# Design review: a minibinder for a Paenibacillus YgiT-type zinc finger protein

The binder covers a mostly helical surface of a YgiT-type zinc finger domain-containing protein from Paenibacillus. Tryptophan, methionine and leucine side chains lie there among acidic ones, with a short loop joining the helical stretches.

Target sequence: MNKRCSCGHDMDITLRTVVHARTIEIHHVPVYTCAECDYSELLPELKQEVIQLMKKMMQEERTGKMSAYFDDVNEVASVLKECVDAGGWHLDELFQQIGEERVNHLLDLYLMAKTWNDKEWMCDIQRRLKQISGFRTETYRVKIS

Starting binder sequence: MTFLEALREVFSPEELAELAREFPELMEEVERAPSGSRREFRRAGERYLPEIREAFREIARRR

Predicted structure:
């Protein structure tokens, strides 16, 4: 995950709160951020799911503030949050390690859900696995082949 | 079915025996984990599967 800002500096991934209409807050959203010029943008692979969450929250028509955590609904965001919280300079290596651990965890949970015949949980786990595998395929190409 | 019974579908008898030998307190918690409802079973899986995997990594480091 490496992106260069138009100012010539490499961009980092940080977590931001997306605010809409001063009443909707979506926390822990991964964004590319340039420390030099403060430019930021959503990861392309995550943008549609952020928009979908925002639309769902808008449909609830409440007068108070509404908060959600993007890492609760997107497994890649959850892994990226763990990477950012761990810190360090090797985001790609850390994402590979933590992402692999997450996939193994989800596979364990899937076997448990299957044993319990919990079809709702199985579907949720499959969705979470597809989020990770789709992101890894688009972001990390296989060098051999 | 109990949480422990479901673990036998994920891990071999040899793996579970090694876990019980090397991490007896964890295995005792796993054996007592509430699992009579869907919510309890999900919670046990979320709670204990990461700890079991970490325990196996520690066992591998000791060899």

The binder has 63 residues, so every residue numbered above 100 belongs to the target. At the start, binder helix 1 lies against the target's Leu111 and Met112, while helix 4 reaches from Asp118 and Glu120, across Trp116 and Trp121, to His105, Asp108 and Leu109. All structures and binding effects here are computed and would need experiments to confirm them. Each candidate is made from the running best and compared with it.

## Helix 4 beside the tryptophans and the loop

Leucine in place of Phe41, together with alanine in place of Gly45, is predicted to improve binding. Phe41 touches the target's Met112, Trp116 and Trp121, whereas the smaller leucine keeps only Trp116. Gly45 merely grazes His105 and Leu109, but alanine reaches Trp121. The pair may fit the tryptophans better, and alanine generally steadies a helix, though this candidate cannot separate the two effects. Both changes enter the running best.

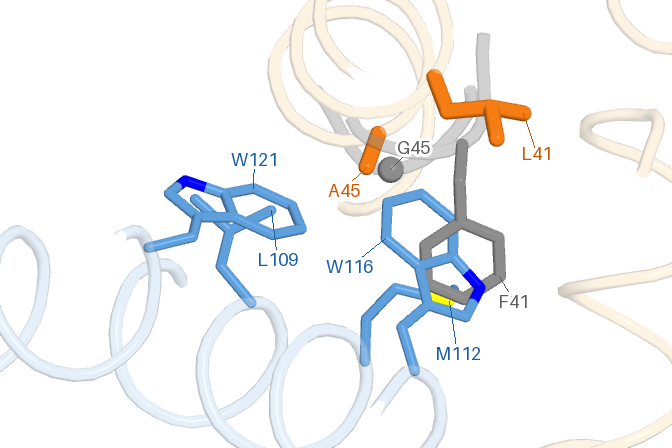
Leucine in place of Phe41 and alanine in place of Gly45, with old side chains gray, new ones orange, and the target's Leu109, Met112, Trp116 and Trp121 blue. Here and below, any dashes link polar atoms that lie close in one sampled model; the text follows the consensus of the predictions, so the two can differ.

Phenylalanine in place of Arg38 with leucine in place of Arg42 gives a large predicted loss. In the running best, Arg38 pairs with the target's Asp118, and Arg42 with Asp118 and Glu120. Neither replacement can form a salt bridge, but the candidate cannot be placed reliably on the target, so its contacts are unknown. The arginines stay.

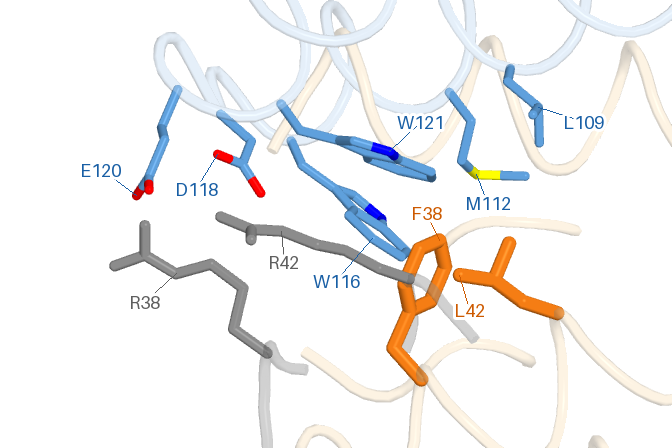
Phenylalanine in place of Arg38 and leucine in place of Arg42, laid onto the earlier design's pose near the target's Trp116, Asp118, Glu120 and Trp121.

## The rim of the interface and positions beyond it

Aspartate in place of Glu9 leaves predicted binding about the same. Either acid rests against the target's Thr115, so the shorter side chain preserves both charge and contact. Glu9 is retained.

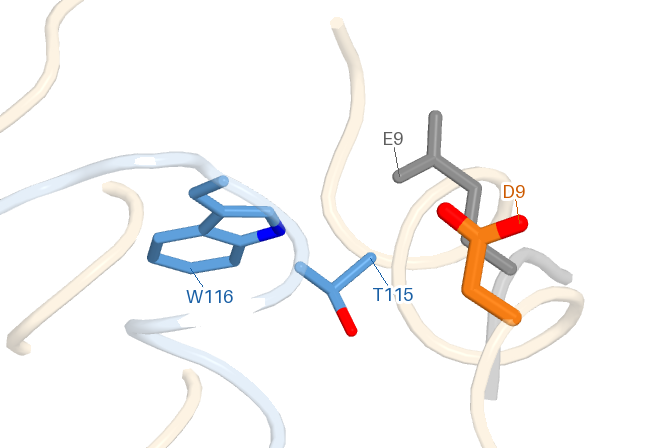
Aspartate in place of Glu9, beside the target's Thr115 and Trp116.

A candidate with phenylalanine in place of Tyr48 and glutamate in place of Arg61 is expected to have much the same affinity. Neither helix 4 position makes lasting contact with the target before or after, and neither change is kept.

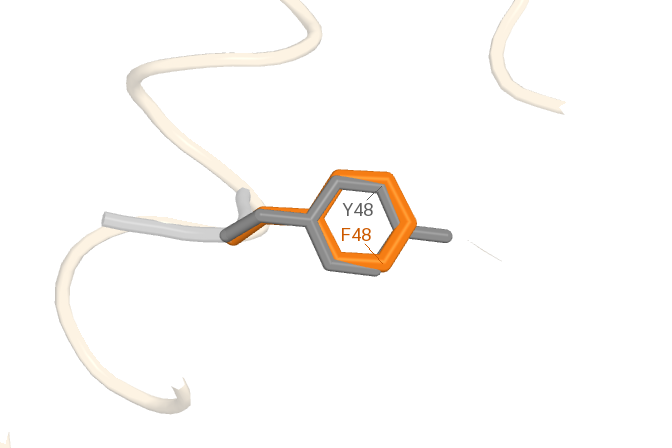
Phenylalanine in place of Tyr48, with no target residue close enough to draw.

Leucine in place of Tyr48 is predicted to boost binding. Position 48 still has no stable contact with the target, but other binder residues shift: Met1 meets Thr115, Leu7 meets Met112, and Ala45 moves from Trp121 to Trp116. Arg53 lies less snugly against Asp108 while keeping its salt bridge. The benefit is presumably indirect, perhaps arising from how the binder's helices settle together. Leu48 joins the running best.

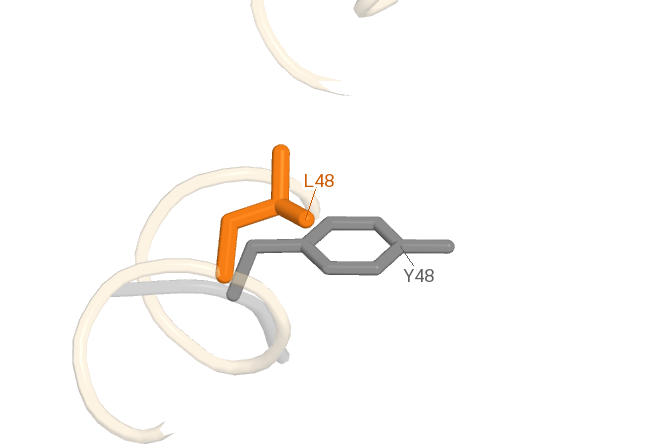
Leucine in place of Tyr48, with no target residue near enough to appear.

## The contact face of helix 4

Leucine in place of Ala45, combined with arginine in place of Glu58, is predicted to impair binding severely. Alanine touches only the target's Trp116, while leucine adds Met112 and Trp121; position 58 stays out of contact. The binder's Glu46 gains hydrogen bonds but approaches the like-charged Asp124, Phe3 loses Met112 and Trp116, and Met1 loses Thr115. Extra bulk at 45 may lever helix 1 away, although the change at 58 could also contribute. Both are dropped.

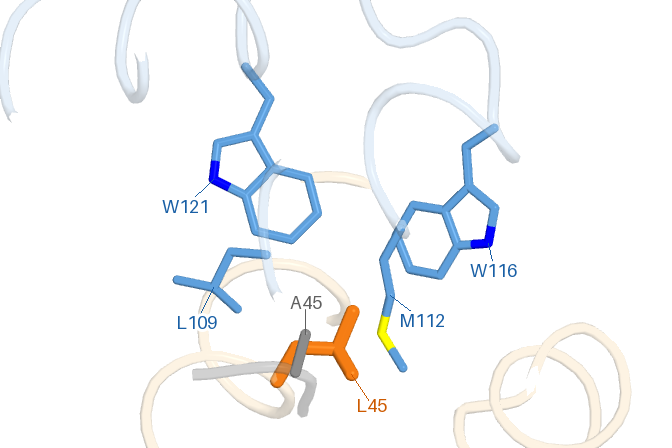
Leucine in place of Ala45, among the target's Leu109, Met112, Trp116 and Trp121.

Asparagine in place of Arg38 is expected to reduce affinity. The shorter, neutral side chain still touches the target's Asp118 but cannot form the salt bridge. Losing that attraction with no new contact in return plausibly explains the result, and Arg38 stays.

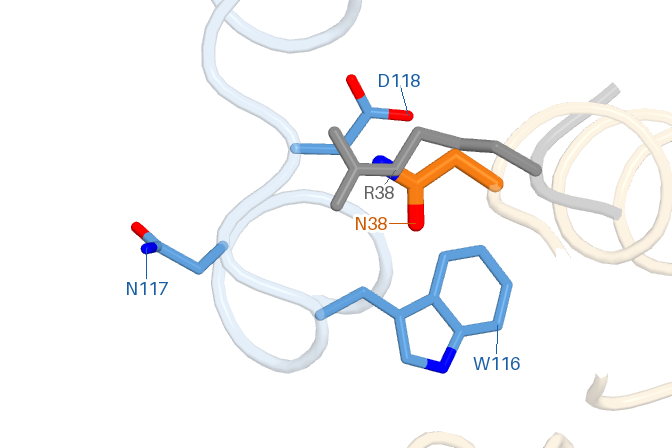
Asparagine in place of Arg38, near the target's Trp116, Asn117 and Asp118.

With phenylalanine in place of Arg38 and aspartate in place of Arg53, the predicted loss is large. Position 38 trades its salt bridge to the target's Asp118 for contact with Trp116. Asp53 touches His105 but sets a negative charge beside Asp108, the former partner of Arg53, and the binder's Arg42 loses its bridge to Glu120. Charge pairing thus suffers at both ends of the contact face, and the cost cannot be assigned to one change. Neither is carried forward.

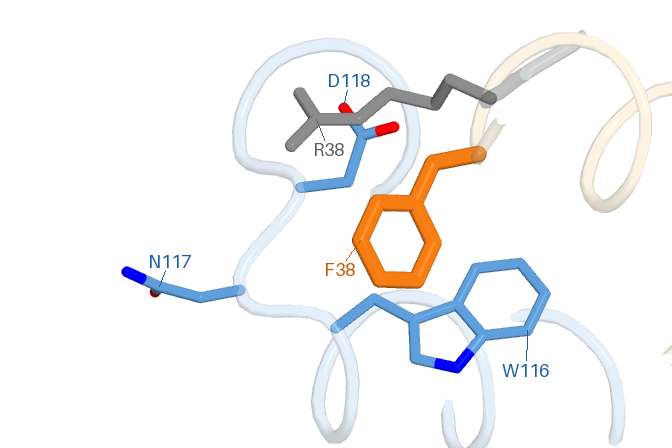
Phenylalanine in place of Arg38, with the target's Trp116, Asn117 and Asp118.

Valine in place of Arg42 is predicted to diminish binding sharply. Valine keeps contact with the target's Trp121 but gives up the salt bridges to Asp118 and Glu120, and the binder's Met1 and Phe3 come away from Trp116. Nonpolar contact alone appears insufficient here, and a β-branched residue also suits a helix less well. The running best keeps Arg42.

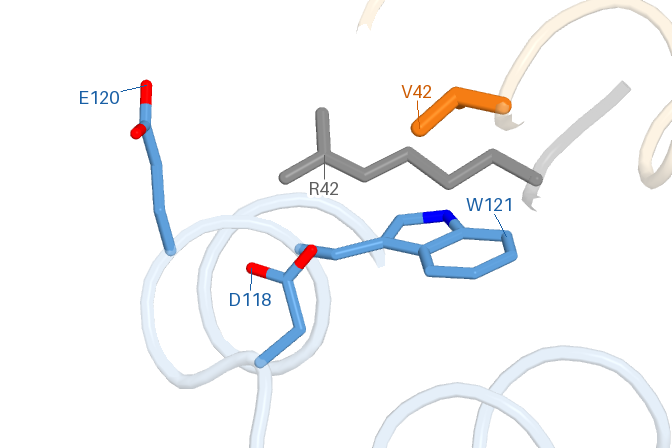
Valine in place of Arg42, facing the target's Asp118, Glu120 and Trp121.

Phenylalanine in place of Arg38, this time alone, brings a large predicted loss. The salt bridge disappears and the ring only brushes the target's Trp116 and Asp118. The binder's Ala45 also slips off Trp116, and Glu46 off Trp121. This change, which is discarded, is damaging enough that the earlier pairs containing it say little about its partners.

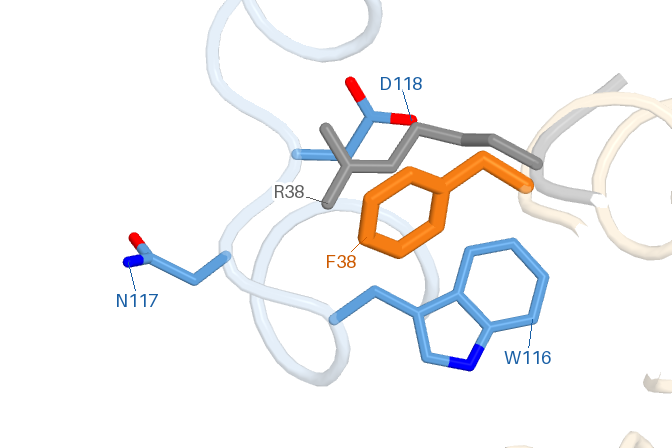
Phenylalanine in place of Arg38, beside the target's Trp116, Asn117 and Asp118.

Alanine in place of Leu49 makes little difference to predicted binding. Leucine lies against the target's Asp108 and Leu109, whereas alanine touches Met112. Elsewhere the binder's Ala6, Val10 and Ala45 gain contacts as Met1 and Phe3 lose some, which may even out. Leu49 remains.

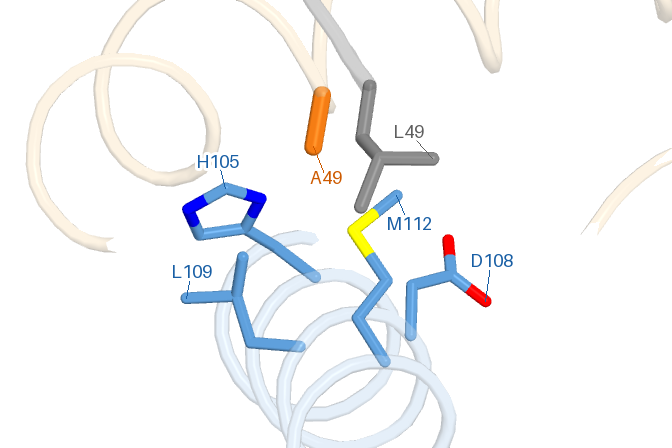
Alanine in place of Leu49, near the target's His105, Asp108, Leu109 and Met112.

## Helix 1 and the target's Trp116

Lysine in place of Ala6 is expected to enhance affinity. Alanine touches the target's Met112, Thr115 and Trp116; lysine concentrates on Trp116, lying against it and making a hydrogen bond that involves the backbone. The binder's Val10 gains Thr115, Ala45 regains Trp121 and Glu46 hydrogen-bonds to Trp121, while Met1 and Phe3 give up contacts. Lysine's long chain may suit the indole ring, and its charge the acidic surface, although it forms no salt bridge. Lys6 enters the running best.

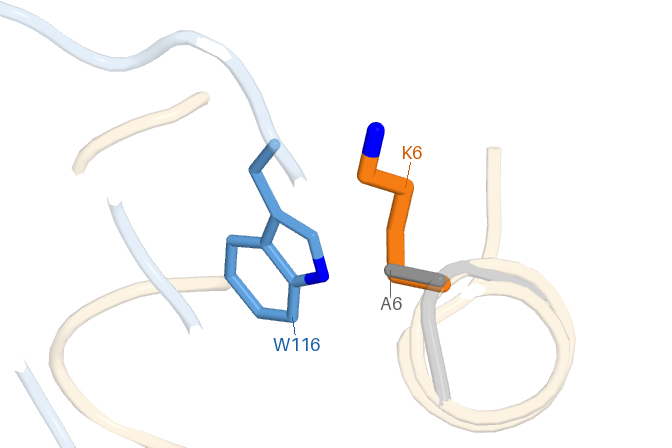
Lysine in place of Ala6 beside the target's Trp116, with the old binder laid onto the new pose.

With leucine in place of Phe3, expected affinity is essentially unchanged. Both side chains meet the target's Trp116, suggesting that this contact needs no aromatic ring. The binder's Glu46 picks up Leu109 while Leu41 loses Trp116. Phe3 is retained.

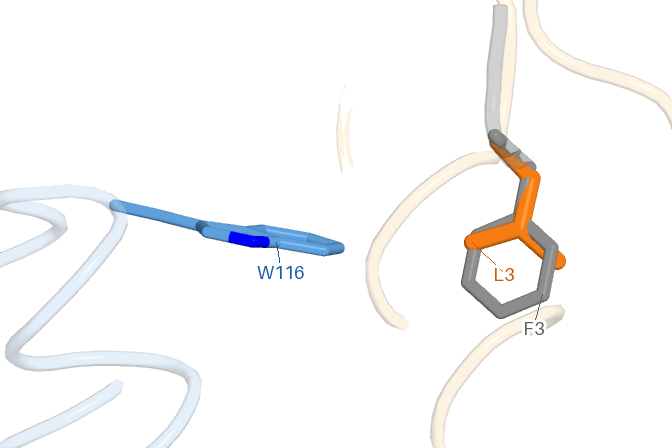
Leucine in place of Phe3, next to the target's Trp116.

## Both helices around the target's loop

Glycine in place of Arg42 is predicted to impair binding greatly. Without a side chain, it cannot reproduce arginine's salt bridges to the target's Asp118 and Glu120 or its reach to Trp121, and it may loosen the helix. No dependable bound arrangement emerges, so this reading rests on the old contacts. Arg42 stays.

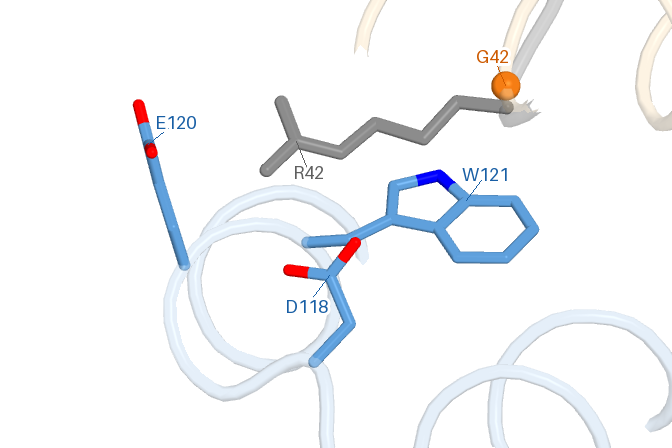
Glycine in place of Arg42, laid onto the earlier design's pose by the target's Asp118, Glu120 and Trp121.

Leucine in place of Glu9 together with phenylalanine in place of Leu41 is expected to reduce affinity substantially. Position 9 only skims the target either way. Phe41 adds Met112 and Trp121 to leucine's contact with Trp116, but the binder's Glu46 loses its close fit against Trp121, as does Arg53 against Asp108. The larger ring may disturb the seating of helix 4, though the pair leaves the cause open. Neither change is kept.

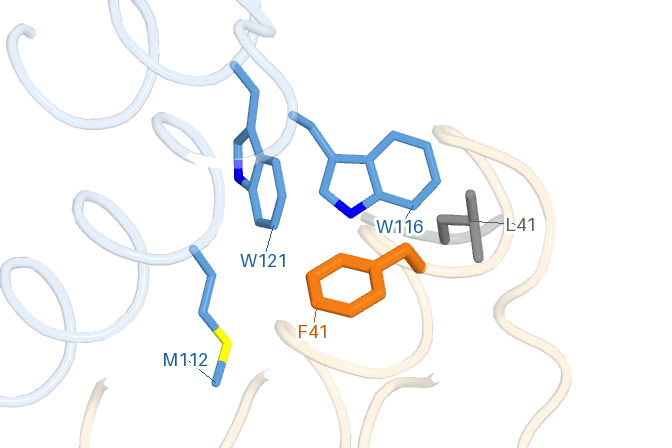
Phenylalanine in place of Leu41, among the target's Met112, Trp116 and Trp121.

Glutamate in place of Lys6 produces a large predicted loss. Glutamate still touches and hydrogen-bonds to the target's Trp116, yet the binder's Phe3 loses Trp116 and Val10 loses Thr115. A preference for positive charge near this acidic surface would fit alanine, lysine and glutamate alike, although no direct repulsion is seen. Lys6 remains.

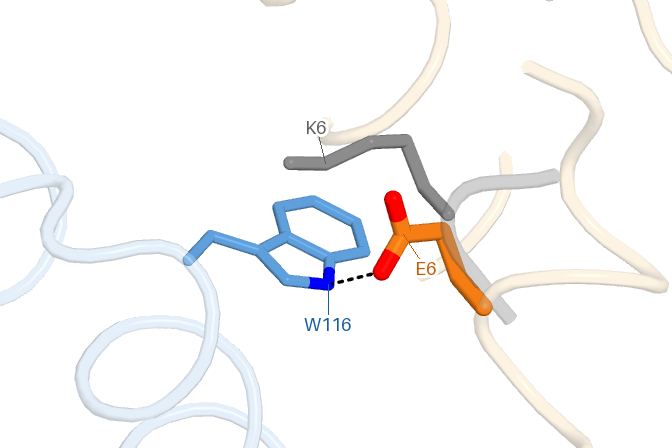
Glutamate in place of Lys6, beside the target's Trp116.

Tryptophan in place of Arg38 leaves predicted binding about level. The salt bridge to the target's Asp118 gives way to contact with Trp116. The broad indole may repay the lost attraction in a way that asparagine and the smaller ring of phenylalanine do not. The running best keeps Arg38.

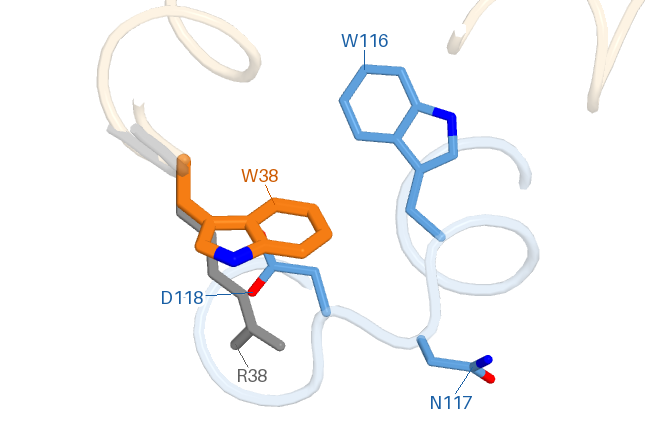
Tryptophan in place of Arg38, near the target's Trp116, Asn117 and Asp118.

Phenylalanine in place of Leu41, on its own, is predicted to diminish binding strongly. Leucine rests on the target's Trp116, whereas the ring here holds no consistent contact, and the binder's Glu46 again loses its fit against Trp121. Phenylalanine fares poorly in this background whether or not it reaches the target, which suggests a problem of shape. Leu41 stays.

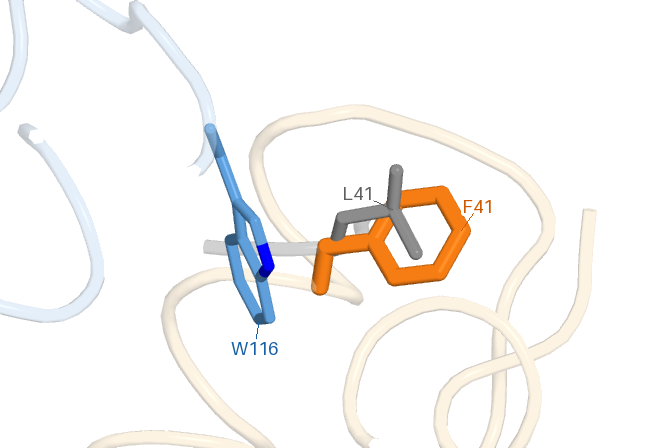
Phenylalanine in place of Leu41, with the target's Trp116.

## The whole interface

The best design overall has lysine in place of Ala6, leucine in place of Phe41, alanine in place of Gly45 and leucine in place of Tyr48. It shows a large predicted gain over the start, and its interface is modelled with confidence.

Final binder sequence: MTFLEKLREVFSPEELAELAREFPELMEEVERAPSGSRRELRRAAERLLPEIREAFREIARRR

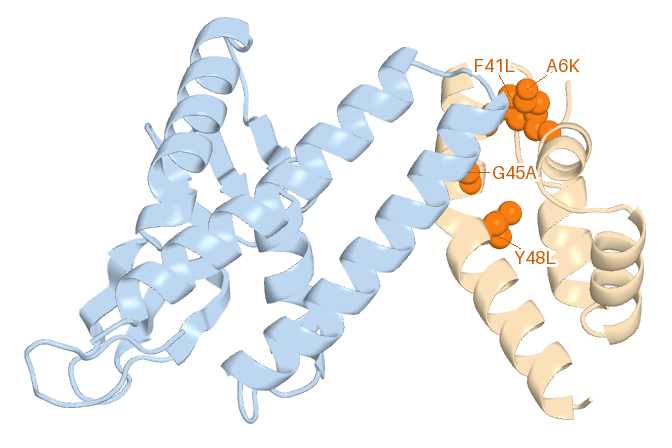
The final complex, with the target pale blue, the binder pale orange and side chains that differ from the start as orange spheres.

The predictions favor a binder that fits modest nonpolar side chains around the target's Met112, Trp116 and Trp121 and meets the surrounding acids with positive charge. On helix 4, that means leucine at 41, alanine at 45, arginine at 42 for Asp118 and Glu120, and probably arginine at 53 for Asp108, though positions 45 and 53 are never changed alone. Position 38 accepts either arginine for Asp118 or tryptophan for Trp116. The binder's Glu46, never varied, hydrogen-bonds to Trp121 and pairs with Arg128 despite lying near Asp124.

On helix 1, the predictions favor lysine at 6 against Trp116, supported by phenylalanine or leucine at 3, with Val10 covering Met112 and Thr115. Away from direct contact, leucine is preferred to an aromatic residue at 48. They argue against valine or glycine at 42, phenylalanine or asparagine at 38, phenylalanine at 41 and glutamate at 6, and, less certainly, against bulk at 45 or an acid at 53.